# Fitting an antibody to a charged face of universal stress protein F

How does an antibody grip a surface where greasy side chains sit among charged ones? This site on universal stress protein F, from Alphaproteobacteria, mixes valine, isoleucine and alanine with many acidic residues and a few basic ones. Covering hydrocarbon is generally favorable, but covering a charge strips away water that the binder must somehow replace.

The target sequence is: MYKCVLLPLDLNESSTWEKALTAARDICQSSDGTLHVMTVLPDYGMTIVGQYFPEGAEGDALEAALAELKKITAAHVGTEVALEHIVVQGTIHDQILAAAERIDTDLIVMAARRPGFADFLLGDTAYKVVRRYSHSVMIVRA

The starting antibody Fv is: VH: QVQLQQSGAELVKPGASVKLSCKASGYTSTSDKVYWVKQRPGQGLEWIGEISTNRGKTNFNEKFKSKATLTVDKSSSTAYMQLSSLTSEDSAVYYCTRGFWFEYWGQGTLVTVSA VL: DIQMTQSPASLSVSVGETVTITCRASENILGWLAWYQQKQGKSPQLLVYAASLLEDGVPSRFSGSGSGTQYSLKINSLQSEDFGSYYCQHYLRKPETFGGGTKLEIK

Predicted starting complex, target first:
Amino acid sequence: MYKCVLLPLDLNESSTWEKALTAARDICQSSDGTLHVMTVLPDYGMTIVGQYFPEGAEGDALEAALAELKKITAAHVGTEVALEHIVVQGTIHDQILAAAERIDTDLIVMAARRPGFADFLLGDTAYKVVRRYSHSVMIVRA
Amino acid sequence: QVQLQQSGAELVKPGASVKLSCKASGYTSTSDKVYWVKQRPGQGLEWIGEISTNRGKTNFNEKFKSKATLTVDKSSSTAYMQLSSLTSEDSAVYYCTRGFWFEYWGQGTLVTVSA
Amino acid sequence: DIQMTQSPASLSVSVGETVTITCRASENILGWLAWYQQKQGKSPQLLVYAASLLEDGVPSRFSGSGSGTQYSLKINSLQSEDFGSYYCQHYLRKPETFGGGTKLEIK
Repeated sequence: MYKCVLLPLDLNESSTWEKALTAARDICQSSDGTLHVMTVLPDYGMTIVGQYFPEGAEGDALEAALAELKKITAAHVGTEVALEHIVVQGTIHDQILAAAERIDTDLIVMAARRPGFADFLLGDTAYKVVRRYSHSVMIVRA
Repeated sequence: QVQLQQSGAELVKPGASVKLSCKASGYTSTSDKVYWVKQRPGQGLEWIGEISTNRGKTNFNEKFKSKATLTVDKSSSTAYMQLSSLTSEDSAVYYCTRGFWFEYWGQGTLVTVSA
Repeated sequence: DIQMTQSPASLSVSVGETVTITCRASENILGWLAWYQQKQGKSPQLLVYAASLLEDGVPSRFSGSGSGTQYSLKINSLQSEDFGSYYCQHYLRKPETFGGGTKLEIK
């Protein structure tokens, strides 16, 4: 029974996470668990933001990501599942593993792109997480 | 809103034990951890350890592993810390905290170890 | 254990000034860092989490920044209610240690 579920989302690819989000929600609802929805912003210069804000720009990007994450969960999860939102910046697989360790996650639910040409292997992030994480990982293909 | 109510001040003798409590209200998650923090008078903050309210799993700062015992009572939403073999070095305010980023803090419990 | 070195240990400043407090971690903490304010006789209160996110209700004159091993808290246009002690804390690994603190005194 999974009580502490971590679900990383790629905010730039909504089609990749909807099924994974639904699966994670349903698991948490049935187990009376907490869903931790996270996104990782890459380490990027101010050019990605497209604005010249020398101070607070990192916080502004994280705040925008947090707001978007909350919109997604409000629309797809509702209020019947306990939720936590996590937004951090850095290397995606490292941040997923750090979050999982911090919260003692029972299950990481990860989206994978639909199988494509010669694309039966795990994506780079999912592969690195599965290799290093010592507990359950659920891969949800779109 | 989550509120954390801690037990009242303790005056104890060296060598004794004391059990501090931390009761949560406005609880929003069943998988939350409870953290404990020590602050000696005029000093900084020290992380003591944590306990998962759902699974009972603990992690300790090695400095406190033999000093502190952490337990939870899920039915009353109350976490406990027992401090054993007390010395004057244990005289401090002890805080409980909750939340992923330590958003919620109890008011603190003053423990005074006096001969 | 990851060591957090916080500086300065104390500051005496006037209302309206800008203050910067720094924390250095002994190893990369991946941005898993928060800042707290503690007023005398009170519990600590969260100001900044994830290195740079402001907690709800914290005035925008506070900002956090940094990555890797170097992190800062900045207070623009200091107000009289900002005096007290400030602490950083990392959350990358157990124990989740605090910096030594910075006592901010208003002249």

Binder residues are marked VH or VL, and numbering is sequential along each chain. All structures and effects are computed rather than measured, by predicting complexes and comparing their interfaces. Each design edits the best one so far, called the working design.

## 1. What does VH p.Thr30Leu do?

VH Thr30, in CDR-H1, only grazes target Thr34. With leucine in its place, predicted affinity is unchanged, and the edit is dropped. Leucine finds no steady partner, so its extra hydrocarbon probably has nothing to cover.

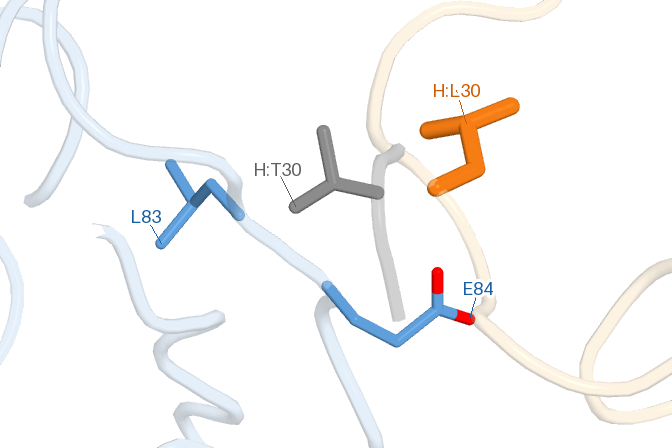
VH p.Thr30Leu near target Leu83 and Glu84 (blue), with the old side chain (gray) overlaid on the pose of the new one (orange). The close-ups each come from a single predicted structure, whose polar contacts are dashed; the discussion ignores those that don't recur across predictions.

## 2. How does VL p.Leu53Phe/p.Leu54Gln fare?

In CDR-L2, VL Leu53 rests against target Leu62 and Glu63, while VL Leu54 just reaches that glutamate. The pair is predicted to weaken binding and is discarded.

VL Phe53 meets target Leu62 and Val87, VL Gln54 has no lasting contact, and VL Lys74 loses its salt bridge to target Glu55. A rigid ring may be too bulky beside this target helix, although either edit could be responsible.

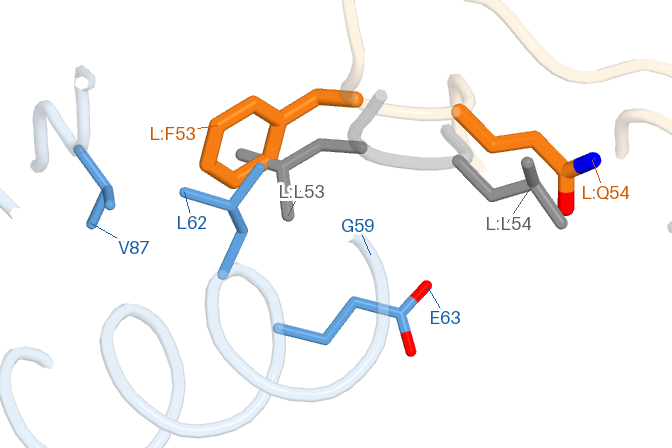
VL p.Leu53Phe/p.Leu54Gln with target Gly59, Leu62, Glu63 and Val87.

## 3. What follows from VL p.Leu30Ser?

VL Leu30, in CDR-L1, hydrogen-bonds through its backbone to target Gln95. Serine leaves predicted binding about level, so leucine stays.

The small polar side chain brushes target Asp43 and Gln89 in a shifted pose, and VH Lys33 switches its salt bridge from target Asp104 to Glu101. Gains and losses may simply cancel.

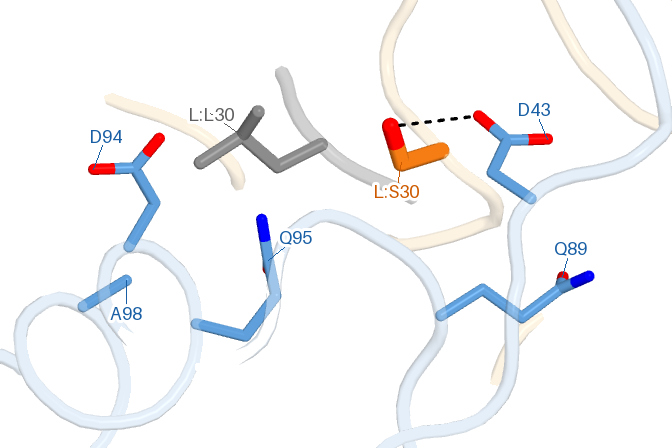
VL p.Leu30Ser with target Asp43, Gln89, Asp94, Gln95 and Ala98.

## 4. What does VL p.Ser52Gly change?

VL Ser52, in CDR-L2, lightly touches target Glu58, Gly59 and Leu62. Predicted affinity holds steady, and the edit is left out. Glycine still skims the last two residues, suggesting that the serine hydroxyl contributes little.

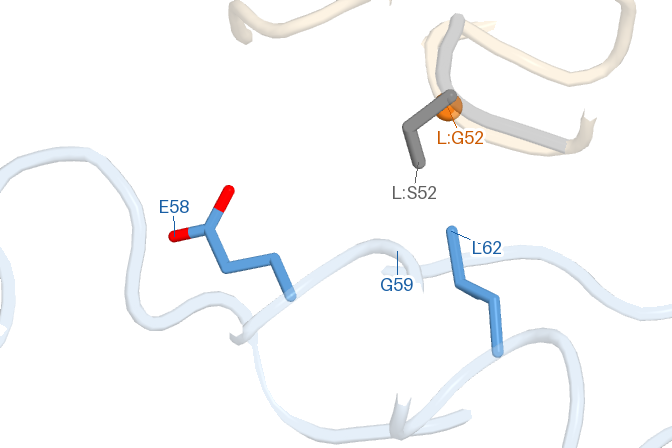
VL p.Ser52Gly beside target Glu58, Gly59 and Leu62.

## 5. What happens with VL p.Leu30Met/p.Tyr91Leu?

VL Leu30 offers its backbone bond to target Gln95, and VL Tyr91, in CDR-L3, lies against target Arg102. Together the edits are predicted to strengthen binding, and this becomes the working design.

VL Met30 keeps the backbone bond and also nestles against target Asp94 and Gln95. VL Leu91 retains contact with target Arg102 and adds a backbone hydrogen bond to it, although the salt bridge from VL Lys74 to target Glu55 disappears. Flexible methionine may follow the helix surface better, and leucine may let the arginine settle closer, but their contributions cannot be separated.

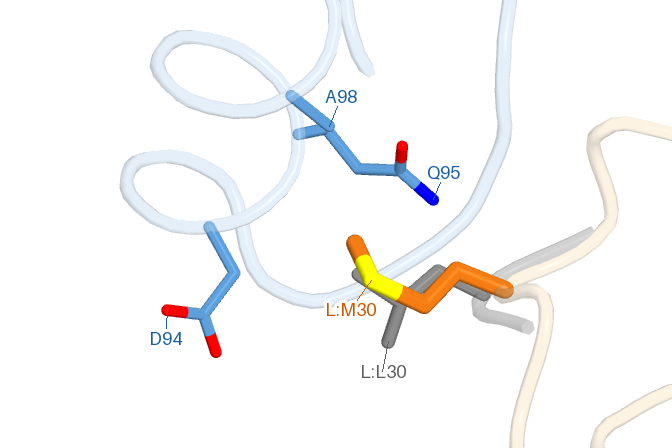
VL p.Leu30Met with target Asp94, Gln95 and Ala98.

## 6. What comes of VH p.Arg55Ile/VL p.Trp32Phe?

VH Arg55, in CDR-H2, touches target Lys3, bonds to the backbone of target Ile103 and Asp104, and pairs with target Asp106. VL Trp32, in CDR-L1, covers target Val88, Ala98, Ala99 and Arg102 and hydrogen-bonds to target Gln95. Predicted affinity is about the same, and neither edit is kept.

VH Ile55 retains only target Lys3, while VL Phe32 sits against target Val88, Gln95 and Ala98. A smaller ring seems adequate here, and new hydrogen bonds elsewhere may offset those lost.

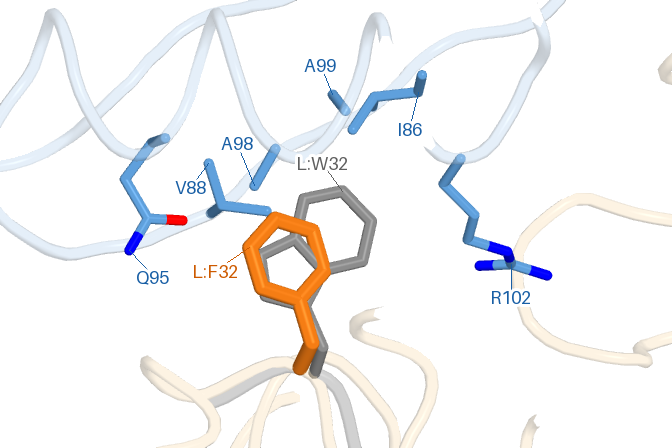
VL p.Trp32Phe among target Ile86, Val88, Gln95, Ala98, Ala99 and Arg102.

## 7. How does VL p.Leu92Tyr affect binding?

VL Leu92, in CDR-L3, makes glancing contact with target Ala98. The edit is predicted to be neutral and is set aside. Tyrosine leans more fully on the alanine, but a lone methyl group probably offers little surface to bury.

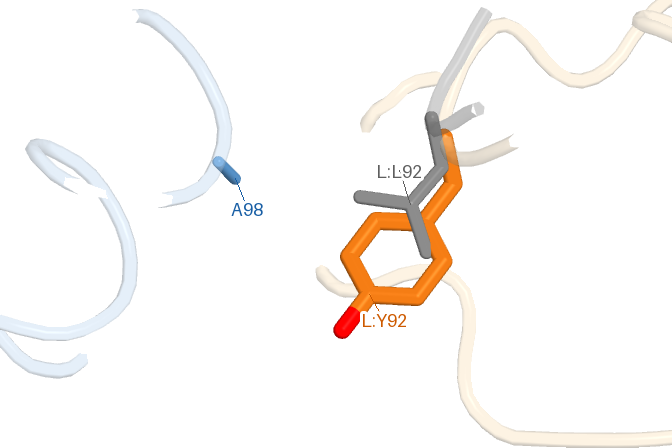
VL p.Leu92Tyr next to target Ala98.

## 8. What is the effect of VH p.Arg55Pro?

This edit removes the arginine that reaches target Lys3, Ile103, Asp104 and Asp106. Modelled binding hardly moves, and the working design stands.

Proline makes no steady contact, though neighboring VH Asn54 now meets target Lys3. The arginine's polar bonds may earn only about as much as they cost in displaced water.

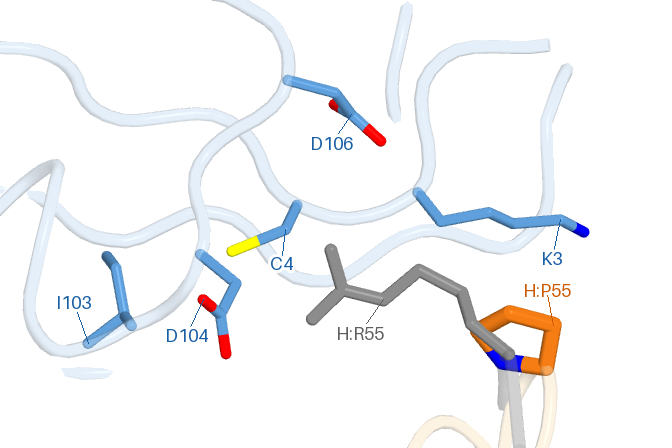
VH p.Arg55Pro with target Lys3, Cys4, Ile103, Asp104 and Asp106.

## 9. How does VH p.Phe102Gly/VL p.Ala50Ile compare?

VH Phe102, in CDR-H3, grazes target Arg102, and VL Ala50, in CDR-L2, skims target Leu62 and Val87. Predicted affinity is similar, so both edits are dropped.

The glycine loses touch with the target, whereas the isoleucine reaches target Val88. VL Leu91 and VL Lys94 lose hydrogen bonds to target Arg102, which may cancel any hydrophobic gain.

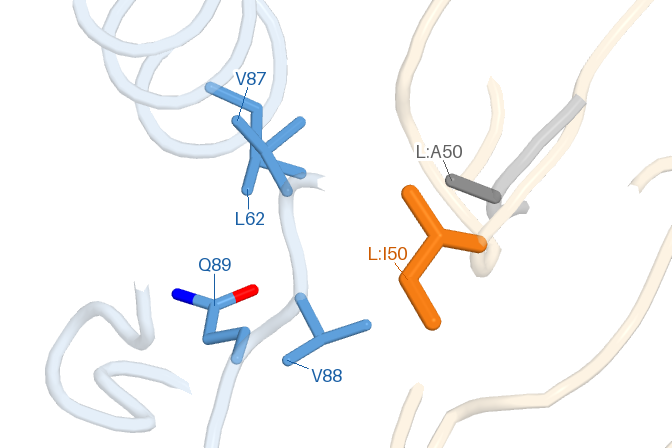
VL p.Ala50Ile with target Leu62, Val87, Val88 and Gln89.

## 10. What does VH p.Tyr35Pro do?

VH Tyr35, in CDR-H1, has only a faint contact with target Arg102. Binding is predicted to stay much the same, and tyrosine remains.

Proline has no stable partner, and VH Lys33 loses its bonds to target Arg102 and Asp104. The contacts do not explain why these losses are tolerated.

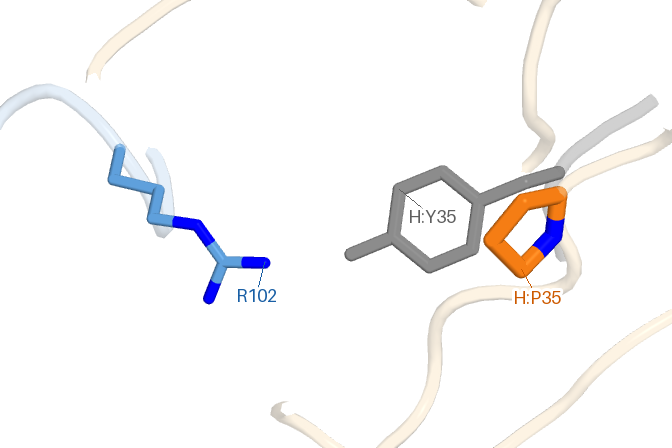
VH p.Tyr35Pro near target Arg102.

## 11. What follows from VH p.Thr30Asp/VL p.Trp32Met?

In the working design, VH Thr30 brushes target Leu83 and Glu84, while VL Trp32 spans target Val88, Gln95, Ala98, Ala99 and Arg102. Predicted affinity is lower with these edits, and neither goes forward.

VL Met32 holds only target Val88, VH Asp30 just reaches target Thr34, and the pose shifts. Since phenylalanine is tolerated at VL position 32, losing a broad, flat ring is a plausible cause. Adding a negative charge near an acidic surface could also contribute.

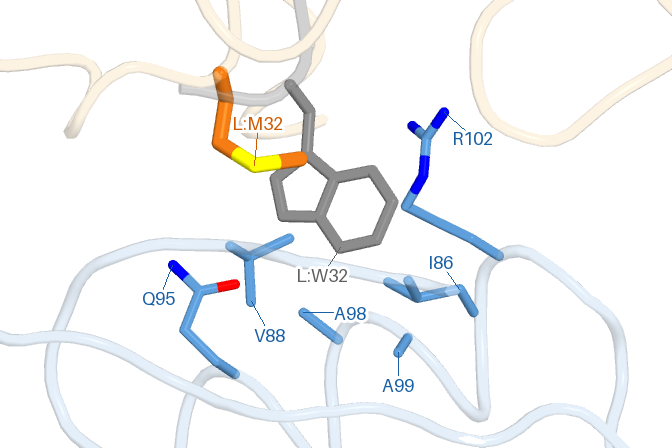
VL p.Trp32Met among target Ile86, Val88, Gln95, Ala98, Ala99 and Arg102.

## 12. What does VH p.Asn59Tyr change?

VH Asn59, in CDR-H2, sits just within reach of target Asp104. Predicted affinity is essentially unchanged, so asparagine stays. Tyrosine both presses against that aspartate and hydrogen-bonds to it, but the new bond may merely replace one with water.

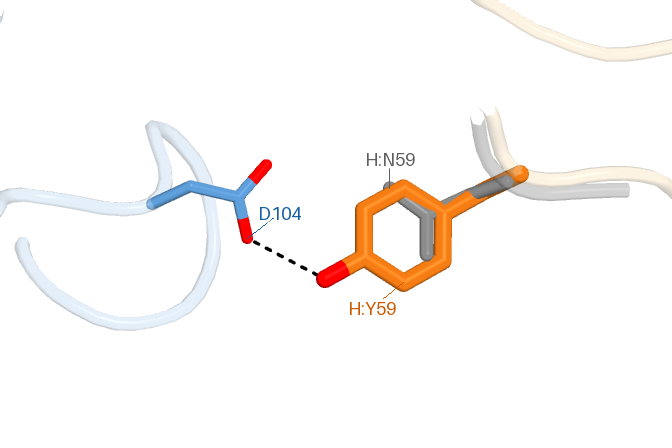
VH p.Asn59Tyr beside target Asp104.

## 13. How does VH p.Arg55Leu fare?

Here a hydrocarbon replaces the arginine that touches target Lys3 and bonds to target Ile103, Asp104 and Asp106. Predicted binding stays level, and the edit is not adopted.

Leucine contacts only target Lys3. Taken with isoleucine and proline, this suggests that the salt bridge to target Asp106 is dispensable.

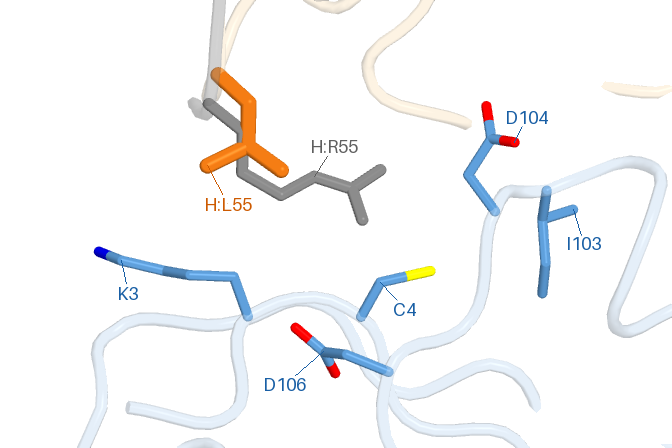
VH p.Arg55Leu with target Lys3, Cys4, Ile103, Asp104 and Asp106.

## 14. What happens with VH p.Phe100Glu?

VH Phe100, in CDR-H3, lies across target Glu84, Ile86 and Ile103, and its backbone bonds to target Arg102. The edit makes little difference to predicted affinity, so phenylalanine is retained.

Glutamate gives up the isoleucine contacts and sits against the like-charged target Glu84. It preserves the backbone bond and adds a hydrogen bond to target His36, which may compensate, though the contacts only partly explain the result.

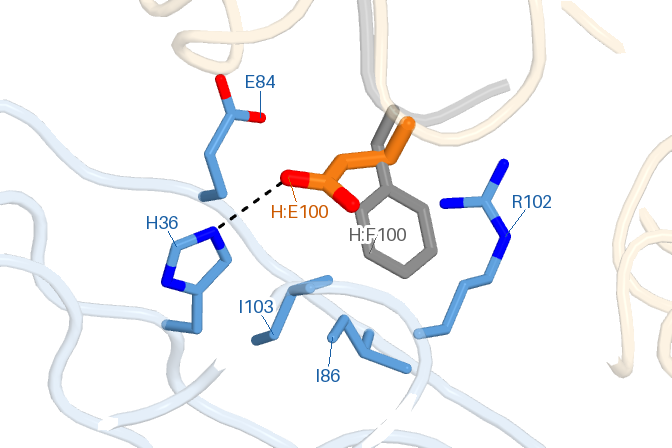
VH p.Phe100Glu with target His36, Glu84, Ile86, Arg102 and Ile103.

## 15. What comes of VH p.Lys33Arg?

VH Lys33, in CDR-H1, bonds to the backbone of target Arg102 and forms a salt bridge with target Asp104. Computed affinity is comparable, and lysine stays.

Arginine instead rests on target Ile103 and bonds to its backbone, while VH Asn59 picks up target Asp104. This looks like an even exchange of polar partners.

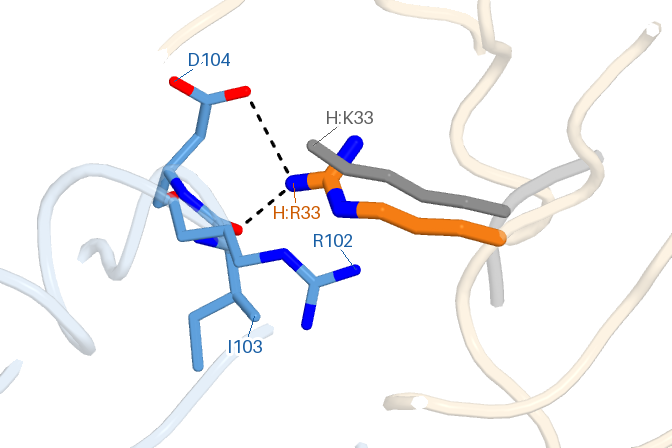
VH p.Lys33Arg with target Arg102, Ile103 and Asp104.

## 16. What is the effect of VL p.Leu53Gly?

This edit deletes the CDR-L2 side chain that leans on target Leu62 and Glu63. It is predicted to improve binding and joins the working design.

Glycine only skims target Gly59, Leu62 and Glu63. Across the interface, VH Asn54 gains hydrogen bonds to target Thr34 and the backbone of target Lys3, and the VH Phe100 backbone bonds to target Glu84. VL Leu91 gives up its backbone bond to target Arg102. Removing bulk may let the whole Fv seat better, an interpretation consistent with the predicted loss in the design carrying phenylalanine here.

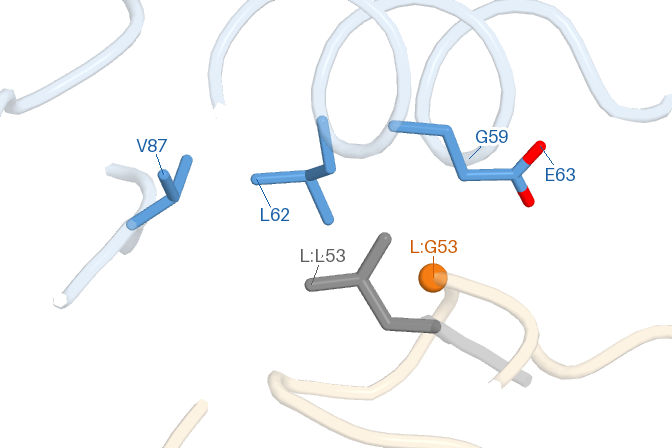
VL p.Leu53Gly with target Gly59, Leu62, Glu63 and Val87.

## 17. How does VL p.Trp32Phe/p.Leu91Phe compare?

VL Trp32 covers target Val88, Ala98, Ala99 and Arg102 and bonds to target Gln95, while VL Leu91 flanks the same arginine. Predicted affinity remains about equal, and both edits are left out.

VL Phe32 keeps the alanine contacts, and VL Phe91 still meets target Arg102. Both positions seem to accept another hydrophobic side chain of suitable shape.

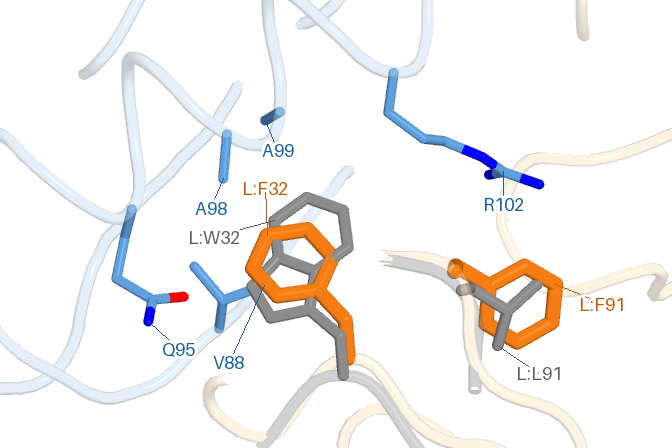
VL p.Trp32Phe/p.Leu91Phe with target Val88, Gln95, Ala98, Ala99 and Arg102.

## What does this target want from a binder?

The best overall is design 16, which carries VL p.Leu30Met/p.Leu53Gly/p.Tyr91Leu. Its modelled interface is confident, and its predicted affinity is far higher than that of the starting Fv.

Its sequence is: VH: QVQLQQSGAELVKPGASVKLSCKASGYTSTSDKVYWVKQRPGQGLEWIGEISTNRGKTNFNEKFKSKATLTVDKSSSTAYMQLSSLTSEDSAVYYCTRGFWFEYWGQGTLVTVSA VL: DIQMTQSPASLSVSVGETVTITCRASENIMGWLAWYQQKQGKSPQLLVYAASGLEDGVPSRFSGSGSGTQYSLKINSLQSEDFGSYYCQHLLRKPETFGGGTKLEIK

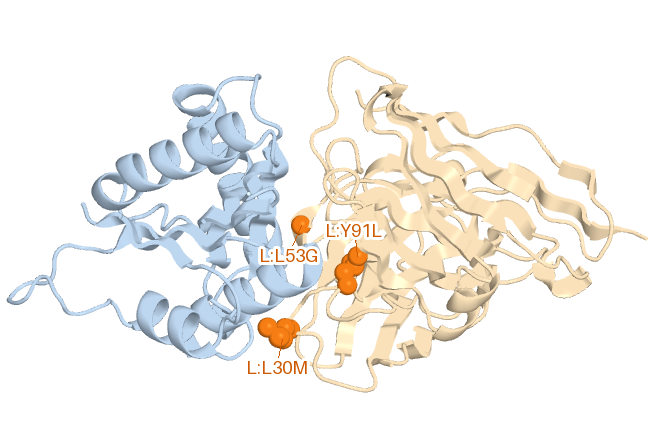
The final complex, with the target in pale blue, the binder in pale orange and the side chains that differ from the start as orange spheres.

The predictions favor hydrophobic coverage of the target helix from Asp94 to Arg102. Methionine at VL 30 and leucine at VL 91 are favored as a pair. VL 32 appears to want an aromatic ring over target Val88, Ala98 and Ala99, although every edit there comes with a second change. At VL 53, facing target Leu62 and Glu63, the preference is for glycine.

Target Arg102 is the hub of the modelled interface, surrounded by VL Trp32, VL Leu91 and VH Phe100 and paired with VL Glu96. Nearby, VH Lys33, VH Lys57 and VL Lys94 balance the charge of target Asp104. A residue with many contacts is not necessarily essential, however: VH 33, 55 and 100 all accept substitutes, and extra contacts from tyrosine at VH 59 or VL 92 bring no predicted gain.

The combinations to avoid are a bulky ring at VL 53 with glutamine at VL 54, and loss of the VL 32 ring with an acid at VH 30. Overall, the predictions favor adjusting the size and shape of VL side chains so that they cover one target helix and leave room for the other.